# Minibinder variants against a DUF2225 protein

The target is a DUF2225 domain-containing protein from Bacillota.

Target sequence: MDNKGGIIVTELNELLYDKKLECPVCNEEFATKKVRISRLKLIKRDEDLLSYYEGENPLIYNVFLCPNCGYAATESRFDSVSARDKKILLEEVASKWSKRSYGGERSIDDAIVVYKLAFYIGQVLDYDKVELGTLAHSIAWLYRIKGDQEEIRFLSITKDLYEYSYYNESLVNAKGAKRDEIKLAYLLGEINRRLGNKEEAFKWFNGVISNPDIKSSPMLEKMVREQWRLTRNE

Starting binder: LSEEDKEAVAFFERRKAKIEKRLEELKATGVPAVNEIALQVEALLKEVGDAEKNIVLEASYSETLMTASELLEEMEEEVEEAKQ

Computed backbone of the complex, before any changes:
């Protein structure tokens, strides 16, 4: 029998892979883990939209951190650094950073550290409040997964940032992308419900239910009516 | 359509076109694992295309295109692994 000795390629069942990056601040190359989302199985989604998966959660890896200079930002923002921002980051962040990598597998605690750095950097760079709010919301979610009561503090921070954005920030950002105002109002209702602010939750949910544009979002309409009813019965 | 709605449509069309172009490039590599992921991307692009018939832009369509871009990145990783 002719044994050609073919190499059996074992399919990798790992849910993680390495993404290679160049830091836009310090120009150093590094790698960070990402989740193979094509292989994920959704278990459930919480009413404020936290998704749970088997094995790995993309939430843990969505913030990139340069180990050389300490620049941290979400994937969608990581490469968006102006010359002004770069100067600020070199002076205020890189100058204080001790080399440390979060490019391997992350614990929940590692993810919380990385998100808090991204939040701090967002404050230094004066991000829109909705963007800071999204980072704070993610931190609250990580604490929820951990079962840590610090979730409540970060939900409160999220509420204040989302509320500020709802009343004070443009629906269309500088790149022309339209913010989902109805989704933001829904999240404010659900976050207030989770914080125990029942009257405020009703205010937000009633606003969503009464908005004629809710008809173009049937899943959100179903969710808000369910959460309205739940809030009433609590 | 409002002027804001026209700008949002143009923004989504540019993003979709970039994804479609890269999808075809990656499929052309012939890597079998890429073809499996490509089916998921094609399904997401169909969702977005159907929504354009109603001349309604939603942030959910932006999220759908983001997911498609993440799948393209996995396809790029599969191609890189196939070289090794």
């Amino acid at each position: 029998m002719d044994n050609k000795g073919g190499i059996i390629v074992t399919e990798l069942n790992e849910l993680l892979y390495d993404k290679k990056l160049e830091c836009p601040v310090c120009n150093e190359e590094f790698a960070t883990k990402k989740v193979r989302i094509s292989r994920l199985k959704l278990i459930k989604r919480d009413e404020d939209l936290l998704s749970y998966y088997e094995g790995e959660n993309p939430l843990i890896y969505n913030v990139f951190l340069c180990p050389n200079c300490g620049y941290a930002a979400t994937e969608s923002r990581f490469d968006s650094v102006s010359a002004r921002d770069k100067k600020i980051l070199l002076e205020e962040v890189a100058s204080k950073w001790s080399k440390r990598s979060y490019g391997g597998e992350r614990s929940i605690d590692d993810a919380i550290v990385v998100y808090k750095l991204a939040f701090y950097i967002g404050q230094v760079l004066d991000y829109d409040k909705v963007e800071l709010g999204t980072l704070a919301h993610s931190i609250a979610w990580l604490y929820r997964i951990k079962g840590d009561q610090e979730e409540i503090r970060f939900l409160s921070i999220t509420k204040d940032l989302y509320e500020y954005s709802y009343y004070n920030e443009s629906l269309v950002n500088a790149k022309g992308a339209k913010r989902d105002e109805i989704k933001l109002a829904y999240l404010l209702g659900e976050i207030n419900r989770r914080l125990g602010n029942k009257e405020e939750a009703f205010k937000w949910f009633n606003g969503v239910i009464s908005n004629p544009d809710i008809k173009s979002s049937p899943m959100l309409e179903k969710m808000v009516r369910e959460q309205w009813r739940l809030t009433r019965n609590e | 359509l409002s002027e804001e709605d026209k700008e949002a449509v143009a923004f989504f069309e540019r993003r979709k076109a970039k994804i479609e172009k890269r999808l075809e490039e990656l499929k052309a590599t012939g890597v079998p694992a890429v073809n499996e992921i490509a089916l998921q991307v094609e399904a997401l692009l169909k969702e977005v295309g159907d929504a354009e018939k109603n001349i309604v832009l939603e942030a959910s369509y932006s999220e759908t295109l983001m997911t498609a871009s993440e799948l393209l990145e996995e396809m790029e990783e599969e191609v890189e692994e196939a070289k090794q």

Every structure and outcome here is a computer prediction, with no laboratory measurement behind it.

## Helices 2 and 3 along the target's Tyr17 and Ser38

Candidate 1, p.Glu77Ser, against the starting design: a tie in predicted binding. Position 77, on binder helix 3, rests against the target's strand residue Tyr17 as either glutamate or serine, which suggests that the negative charge adds little there. The starting design remains the incumbent, the best so far and the base for further changes.

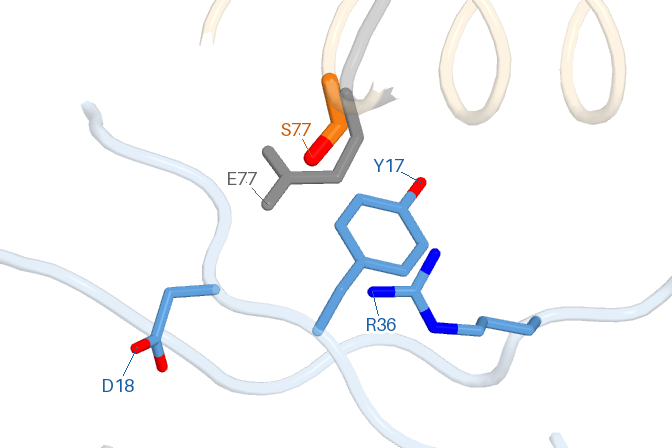
p.Glu77Ser near target Tyr17, Asp18 and Arg36, with the old side chain gray, the new one orange and target residues blue. These views use one predicted model apiece and draw its polar contacts as dashes; some don't hold up in repeat predictions, and the text doesn't count them.

Following p.Glu13Arg + p.Ala28Lys + p.Gln40Lys, candidate 2 is expected to bind less tightly than the incumbent and is dropped. Binder positions 13 and 28, on helix 1, make no lasting target contact before or after. On helix 2, Lys40 keeps glutamine's hydrogen bond to the backbone of target Ser38 but loses the packing against that residue. This loss may matter, as may the added positive charge, but neither is tested alone.

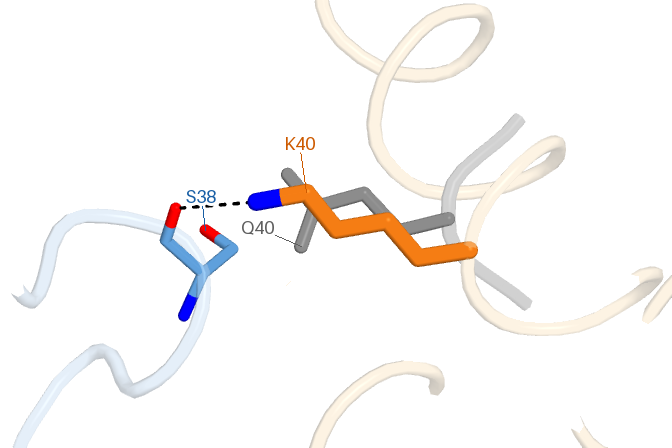
p.Gln40Lys beside target Ser38.

In models of the complex, candidate 3, p.Gln40Leu + p.Glu73Phe + p.Glu77Ile, binds less favorably than the incumbent, which stays. The variant cannot be placed reliably, so its contacts are unknown. Hydrophobic side chains could not, however, reproduce binder Gln40's hydrogen bond or the salt bridges from Glu73, on helix 3, to target Lys19 and Lys34.

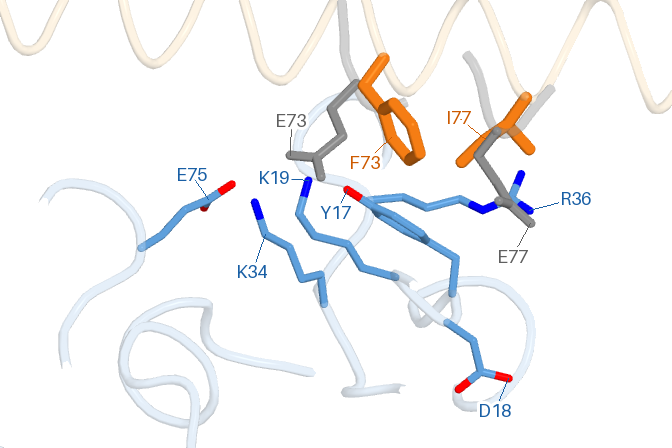
p.Glu73Phe + p.Glu77Ile with target Tyr17, Lys19, Lys34 and Arg36.

Candidate 4 carries p.Glu70Ile + p.Glu74Leu + p.Glu77Arg; predicted binding is greatly diminished, and the incumbent stands. Binder Glu74 ordinarily hydrogen-bonds to the backbone of target Ile37 and Ser38 and to the Ser38 side chain, which leucine cannot do. That loss plausibly outweighs any relief from removing binder Glu70's charge near target Glu75, though no dependable pose is available to check this.

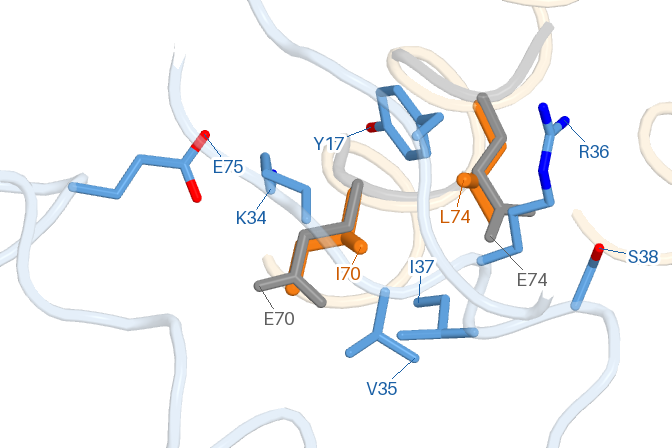
p.Glu70Ile + p.Glu74Leu, laid onto the earlier design's pose, with target Lys34, Ile37, Ser38 and Glu75.

Candidate 5, p.Glu77Trp, is predicted to be a tighter binder and becomes the incumbent. Tryptophan keeps the contact with target Tyr17 and also lies against target Arg36. Its broad ring probably suits both the aromatic neighbor and arginine's flat charged group. The gain comes even though binder Glu78 and Glu81 lose their salt bridges to target Arg39 and Arg36, respectively.

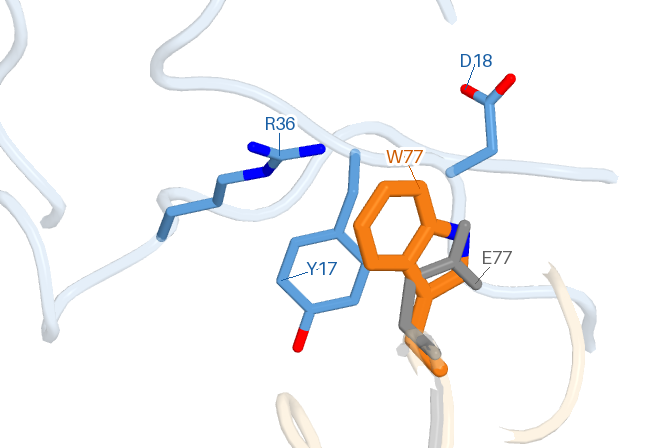
p.Glu77Trp beside target Tyr17, Asp18 and Arg36.

## Helix 3 opposite the target's Lys19, Lys34 and Ile37

Candidate 6, p.Leu71Phe + p.Glu73His + p.Glu78Asp, against the incumbent: a large predicted advantage to the incumbent. Binder Phe71 still meets target Ile37 and Ser38, and Asp78 gains a salt bridge to target Arg36. Binder His73, however, trades the salt bridges with target Lys19 and Lys34 for contact with target Tyr17. The binder also shifts, and its Gln40 lets go of target Ser38. Both the lost charge pairing and the extra bulk at 71 could contribute.

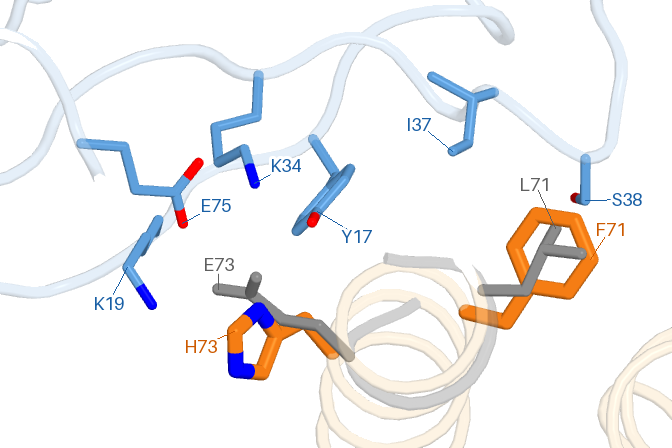
p.Leu71Phe + p.Glu73His with target Tyr17, Lys19, Lys34, Ile37 and Ser38.

Following p.Gln40Lys + p.Glu73Asn + p.Trp77Ser, candidate 7 is expected to bind far less tightly and is set aside. Its position on the target is uncertain. The changes remove both the charge facing the target's lysines and the ring against target Tyr17 and Arg36, so several losses probably add up.

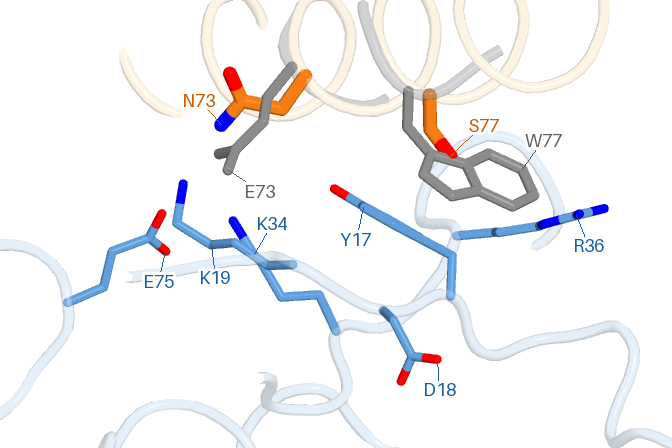
p.Glu73Asn + p.Trp77Ser, laid onto the earlier design's pose, with target Tyr17, Lys19, Lys34 and Arg36.

In the modelled complex, candidate 8, p.Glu73Tyr, binds less favorably than the incumbent and is not kept. Tyrosine still leans on target Lys19, but the packing against target Lys34 and the salt bridges to both disappear. This lone change is the cleanest evidence that binder position 73 benefits from a negative charge.

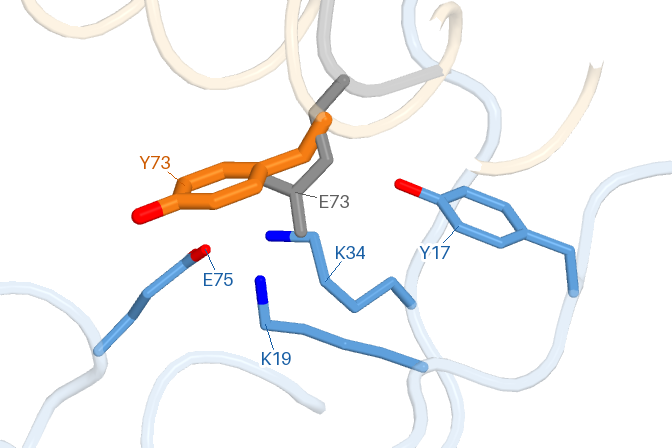
p.Glu73Tyr among target Tyr17, Lys19, Lys34 and Glu75.

Candidate 9 carries p.Val56Thr + p.Ser60Thr + p.Glu74Ser; computed binding is sharply diminished, leaving the incumbent in place. Before the changes, binder Val56 sits against target Ser216 and binder Ser60 only grazes it; afterward, no trustworthy pose emerges. Serine at 74 is probably too short to replace glutamate's hydrogen bonds to target Ile37 and Ser38, although the threonines may share the blame.

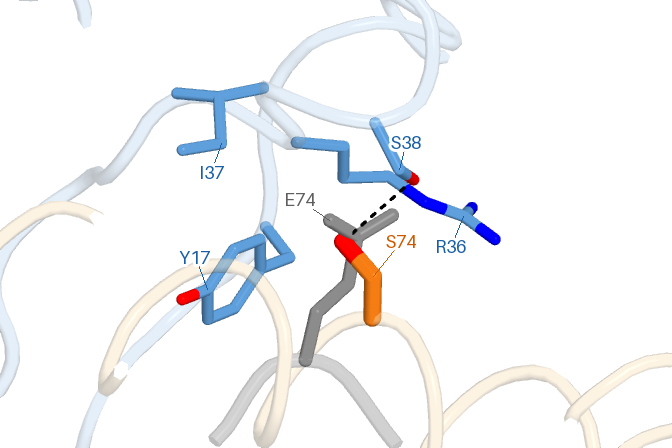
p.Glu74Ser with target Tyr17, Arg36, Ile37 and Ser38.

## Helix 1 at the target's loop, helix 3 at its strands

Candidate 10, p.Glu7Arg + p.Glu73Asp + p.Trp77His, comes out tighter in the prediction and takes over as incumbent. On binder helix 1, Glu7 has no stable partner, whereas Arg7 hydrogen-bonds to the backbone of target loop residue Asn173. Neighboring binder Ala8 also settles against target Val172.

On helix 3, Asp73 gives up glutamate's packing but retains the salt bridges to target Lys19 and Lys34. Binder His77 keeps a ring against target Tyr17 and hydrogen-bonds to target Arg36. The new polar contacts may explain the gain, but no single change can be credited.

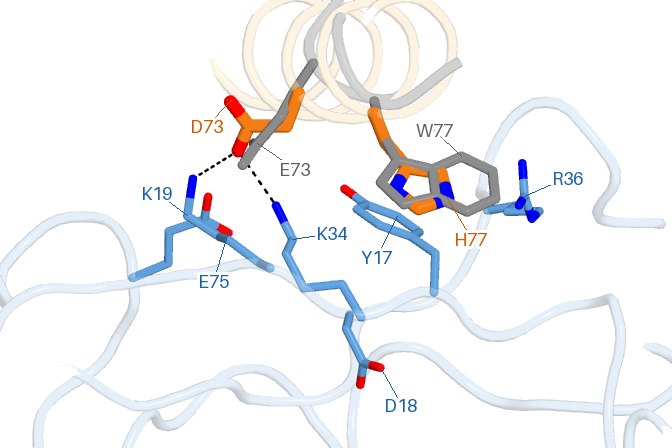
p.Glu73Asp + p.Trp77His with target Tyr17, Lys19, Lys34 and Arg36.

Candidate 11, p.Arg7Lys + p.Glu58Leu + p.Glu70Asp, against the incumbent: predicted advantage to the variant, and all its changes carry forward. Binder Lys7 moves the backbone hydrogen bond to target Ala174 and lies against target Gly176. On helix 3, Leu58 packs against target Lys178, which glutamate only brushes, plausibly using lysine's hydrocarbon stem.

Binder Asp70 remains near the like charge of target Glu75 but adds a salt bridge to target Lys34 and contact with target Ile37. Elsewhere, binder Asp5 pairs with target Lys178, and the backbone of binder Glu74 hydrogen-bonds to target Tyr17. The benefit may be spread across both regions.

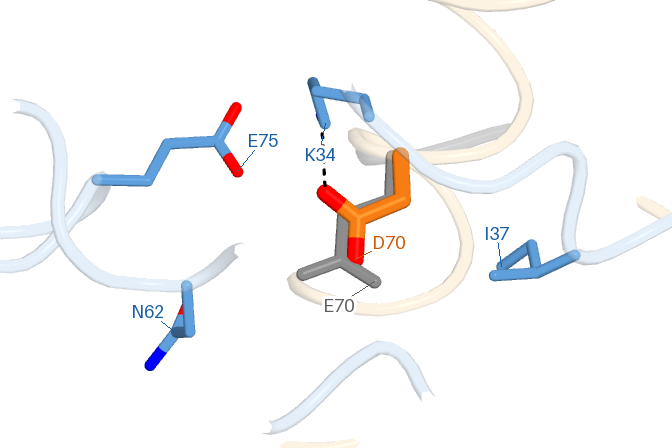
p.Glu70Asp among target Lys34, Ile37, Asn62 and Glu75.

Following p.Glu4Lys + p.Glu74Gln + p.His77Glu, candidate 12 is expected to bind less tightly and is dropped. Binder Lys4 stays against target Val172 and adds a hydrogen bond to target Ser170. Binder Gln74 keeps the hydrogen bonds to target Ile37 and Ser38, but loses the Ser38 packing and its backbone bond to target Tyr17. The hydrogen bonds from binder positions 77 and 40 to target Arg36 and Ser38, respectively, also go. These losses seem to outweigh the gains, which include a salt bridge from binder Glu81 to target Arg36.

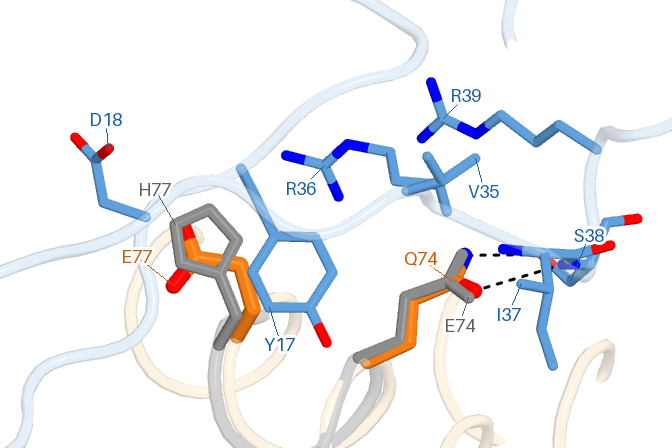
p.Glu74Gln + p.His77Glu with target Tyr17, Arg36, Ile37 and Ser38.

When modelled with the target, candidate 13, p.Thr67Met + p.Asp73Glu + p.Glu74Ala, binds far less favorably, and the incumbent holds. No reliable arrangement is found. Glutamate at binder position 73 is tolerated in earlier designs, so suspicion falls on Ala74, whose side chain cannot hydrogen-bond. A bulkier Met67, where threonine just skims target Ile37, could also interfere.

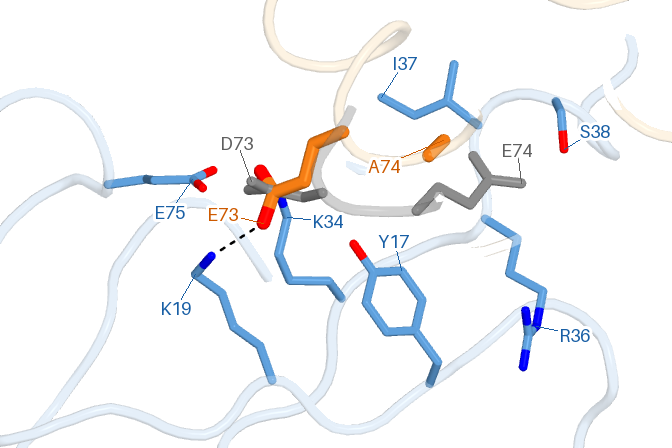
p.Asp73Glu + p.Glu74Ala with target Lys19, Lys34, Ile37 and Ser38.

Candidate 14 carries p.Asp5Asn + p.His77Tyr + p.Glu78Ser; predicted binding is about preserved, so the incumbent stays. Binder Asn5 replaces a salt bridge to target Lys178 with a hydrogen bond, and binder Ile55 gains contact with that lysine. Binder Tyr77 rests on target Tyr17 and Arg36 without histidine's hydrogen bond, while Ser78 gives up the salt bridge to that arginine. Binder Gln40 also loses its hydrogen bond. Either the new contacts compensate or the lost ones contribute little.

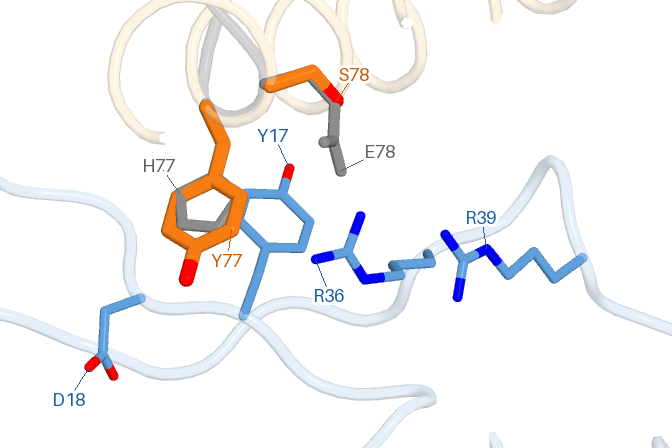
p.His77Tyr + p.Glu78Ser near target Tyr17, Arg36 and Arg39.

Candidate 15, p.Lys7Gln + p.Asp70Asn + p.Asp73Leu, is predicted to be much looser than the incumbent and is not kept. Binder Gln7 still touches target Gly176 but loses the bond to target Ala174. Binder Asn70 offers target Lys34 a hydrogen bond in place of a salt bridge, and Leu73 makes only glancing contacts. Neutralizing both acids opposite the target's lysines is a likely cause, though the change at 7 cannot be separated from it.

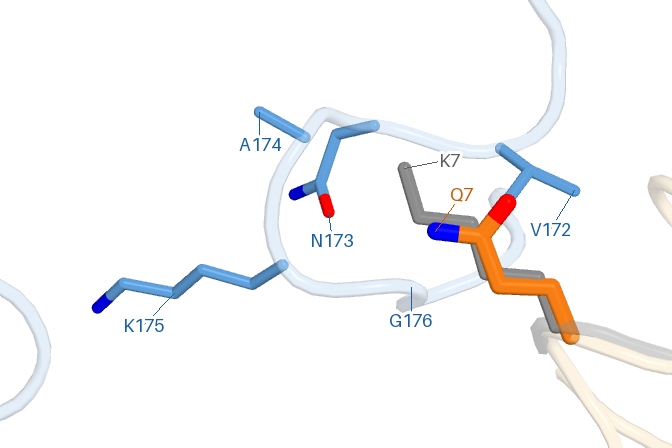
p.Lys7Gln beside the target loop from Val172 to Gly176.

## The interface as a whole

Candidate 11 is the best design overall, with predicted binding far better than that of the start. It differs from the start by p.Glu7Lys + p.Glu58Leu + p.Glu70Asp + p.Glu73Asp + p.Glu77His.

Final binder: LSEEDKKAVAFFERRKAKIEKRLEELKATGVPAVNEIALQVEALLKEVGDAEKNIVLLASYSETLMTASDLLDEMEHEVEEAKQ

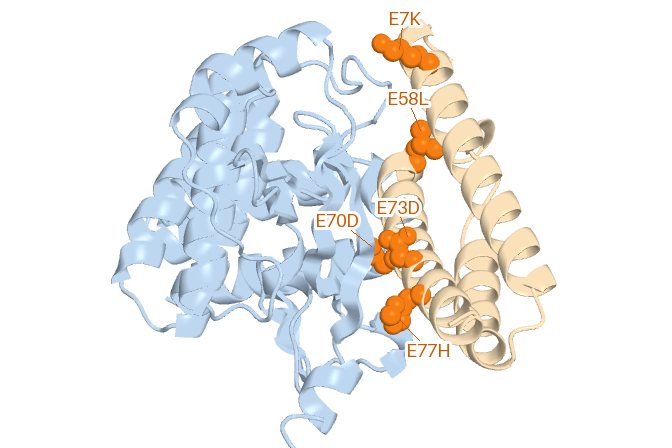
The final complex, with the target pale blue, the binder pale orange and side chains that differ from the start as orange spheres.

The predictions favor an acidic face on binder helix 3. This means glutamate at 74 for target Ile37 and Ser38, aspartate or glutamate at 73 for target Lys19 and Lys34, and probably aspartate at 70, also for Lys34. Every candidate that replaces Glu74 fares worse, although each carries other changes too.

At binder position 77, they favor a ring against target Tyr17 and Arg36. Tryptophan helps on its own, while histidine and tyrosine are accommodated in combinations. Along the target's loop, the better designs place a positively charged hydrogen-bond donor at binder position 7, and the best adds leucine at 58, neither tested alone. That design also retains binder Phe11 against the loop, binder Ile37, Gln40 and Leu71 around target Ser38, and binder Glu63 paired with target Lys183.

The charges at binder positions 5 and 78 appear negotiable. The predictions argue against replacing Glu74, even with glutamine, and against trading the acid at 73 for a neutral side chain, whether polar, aliphatic or aromatic.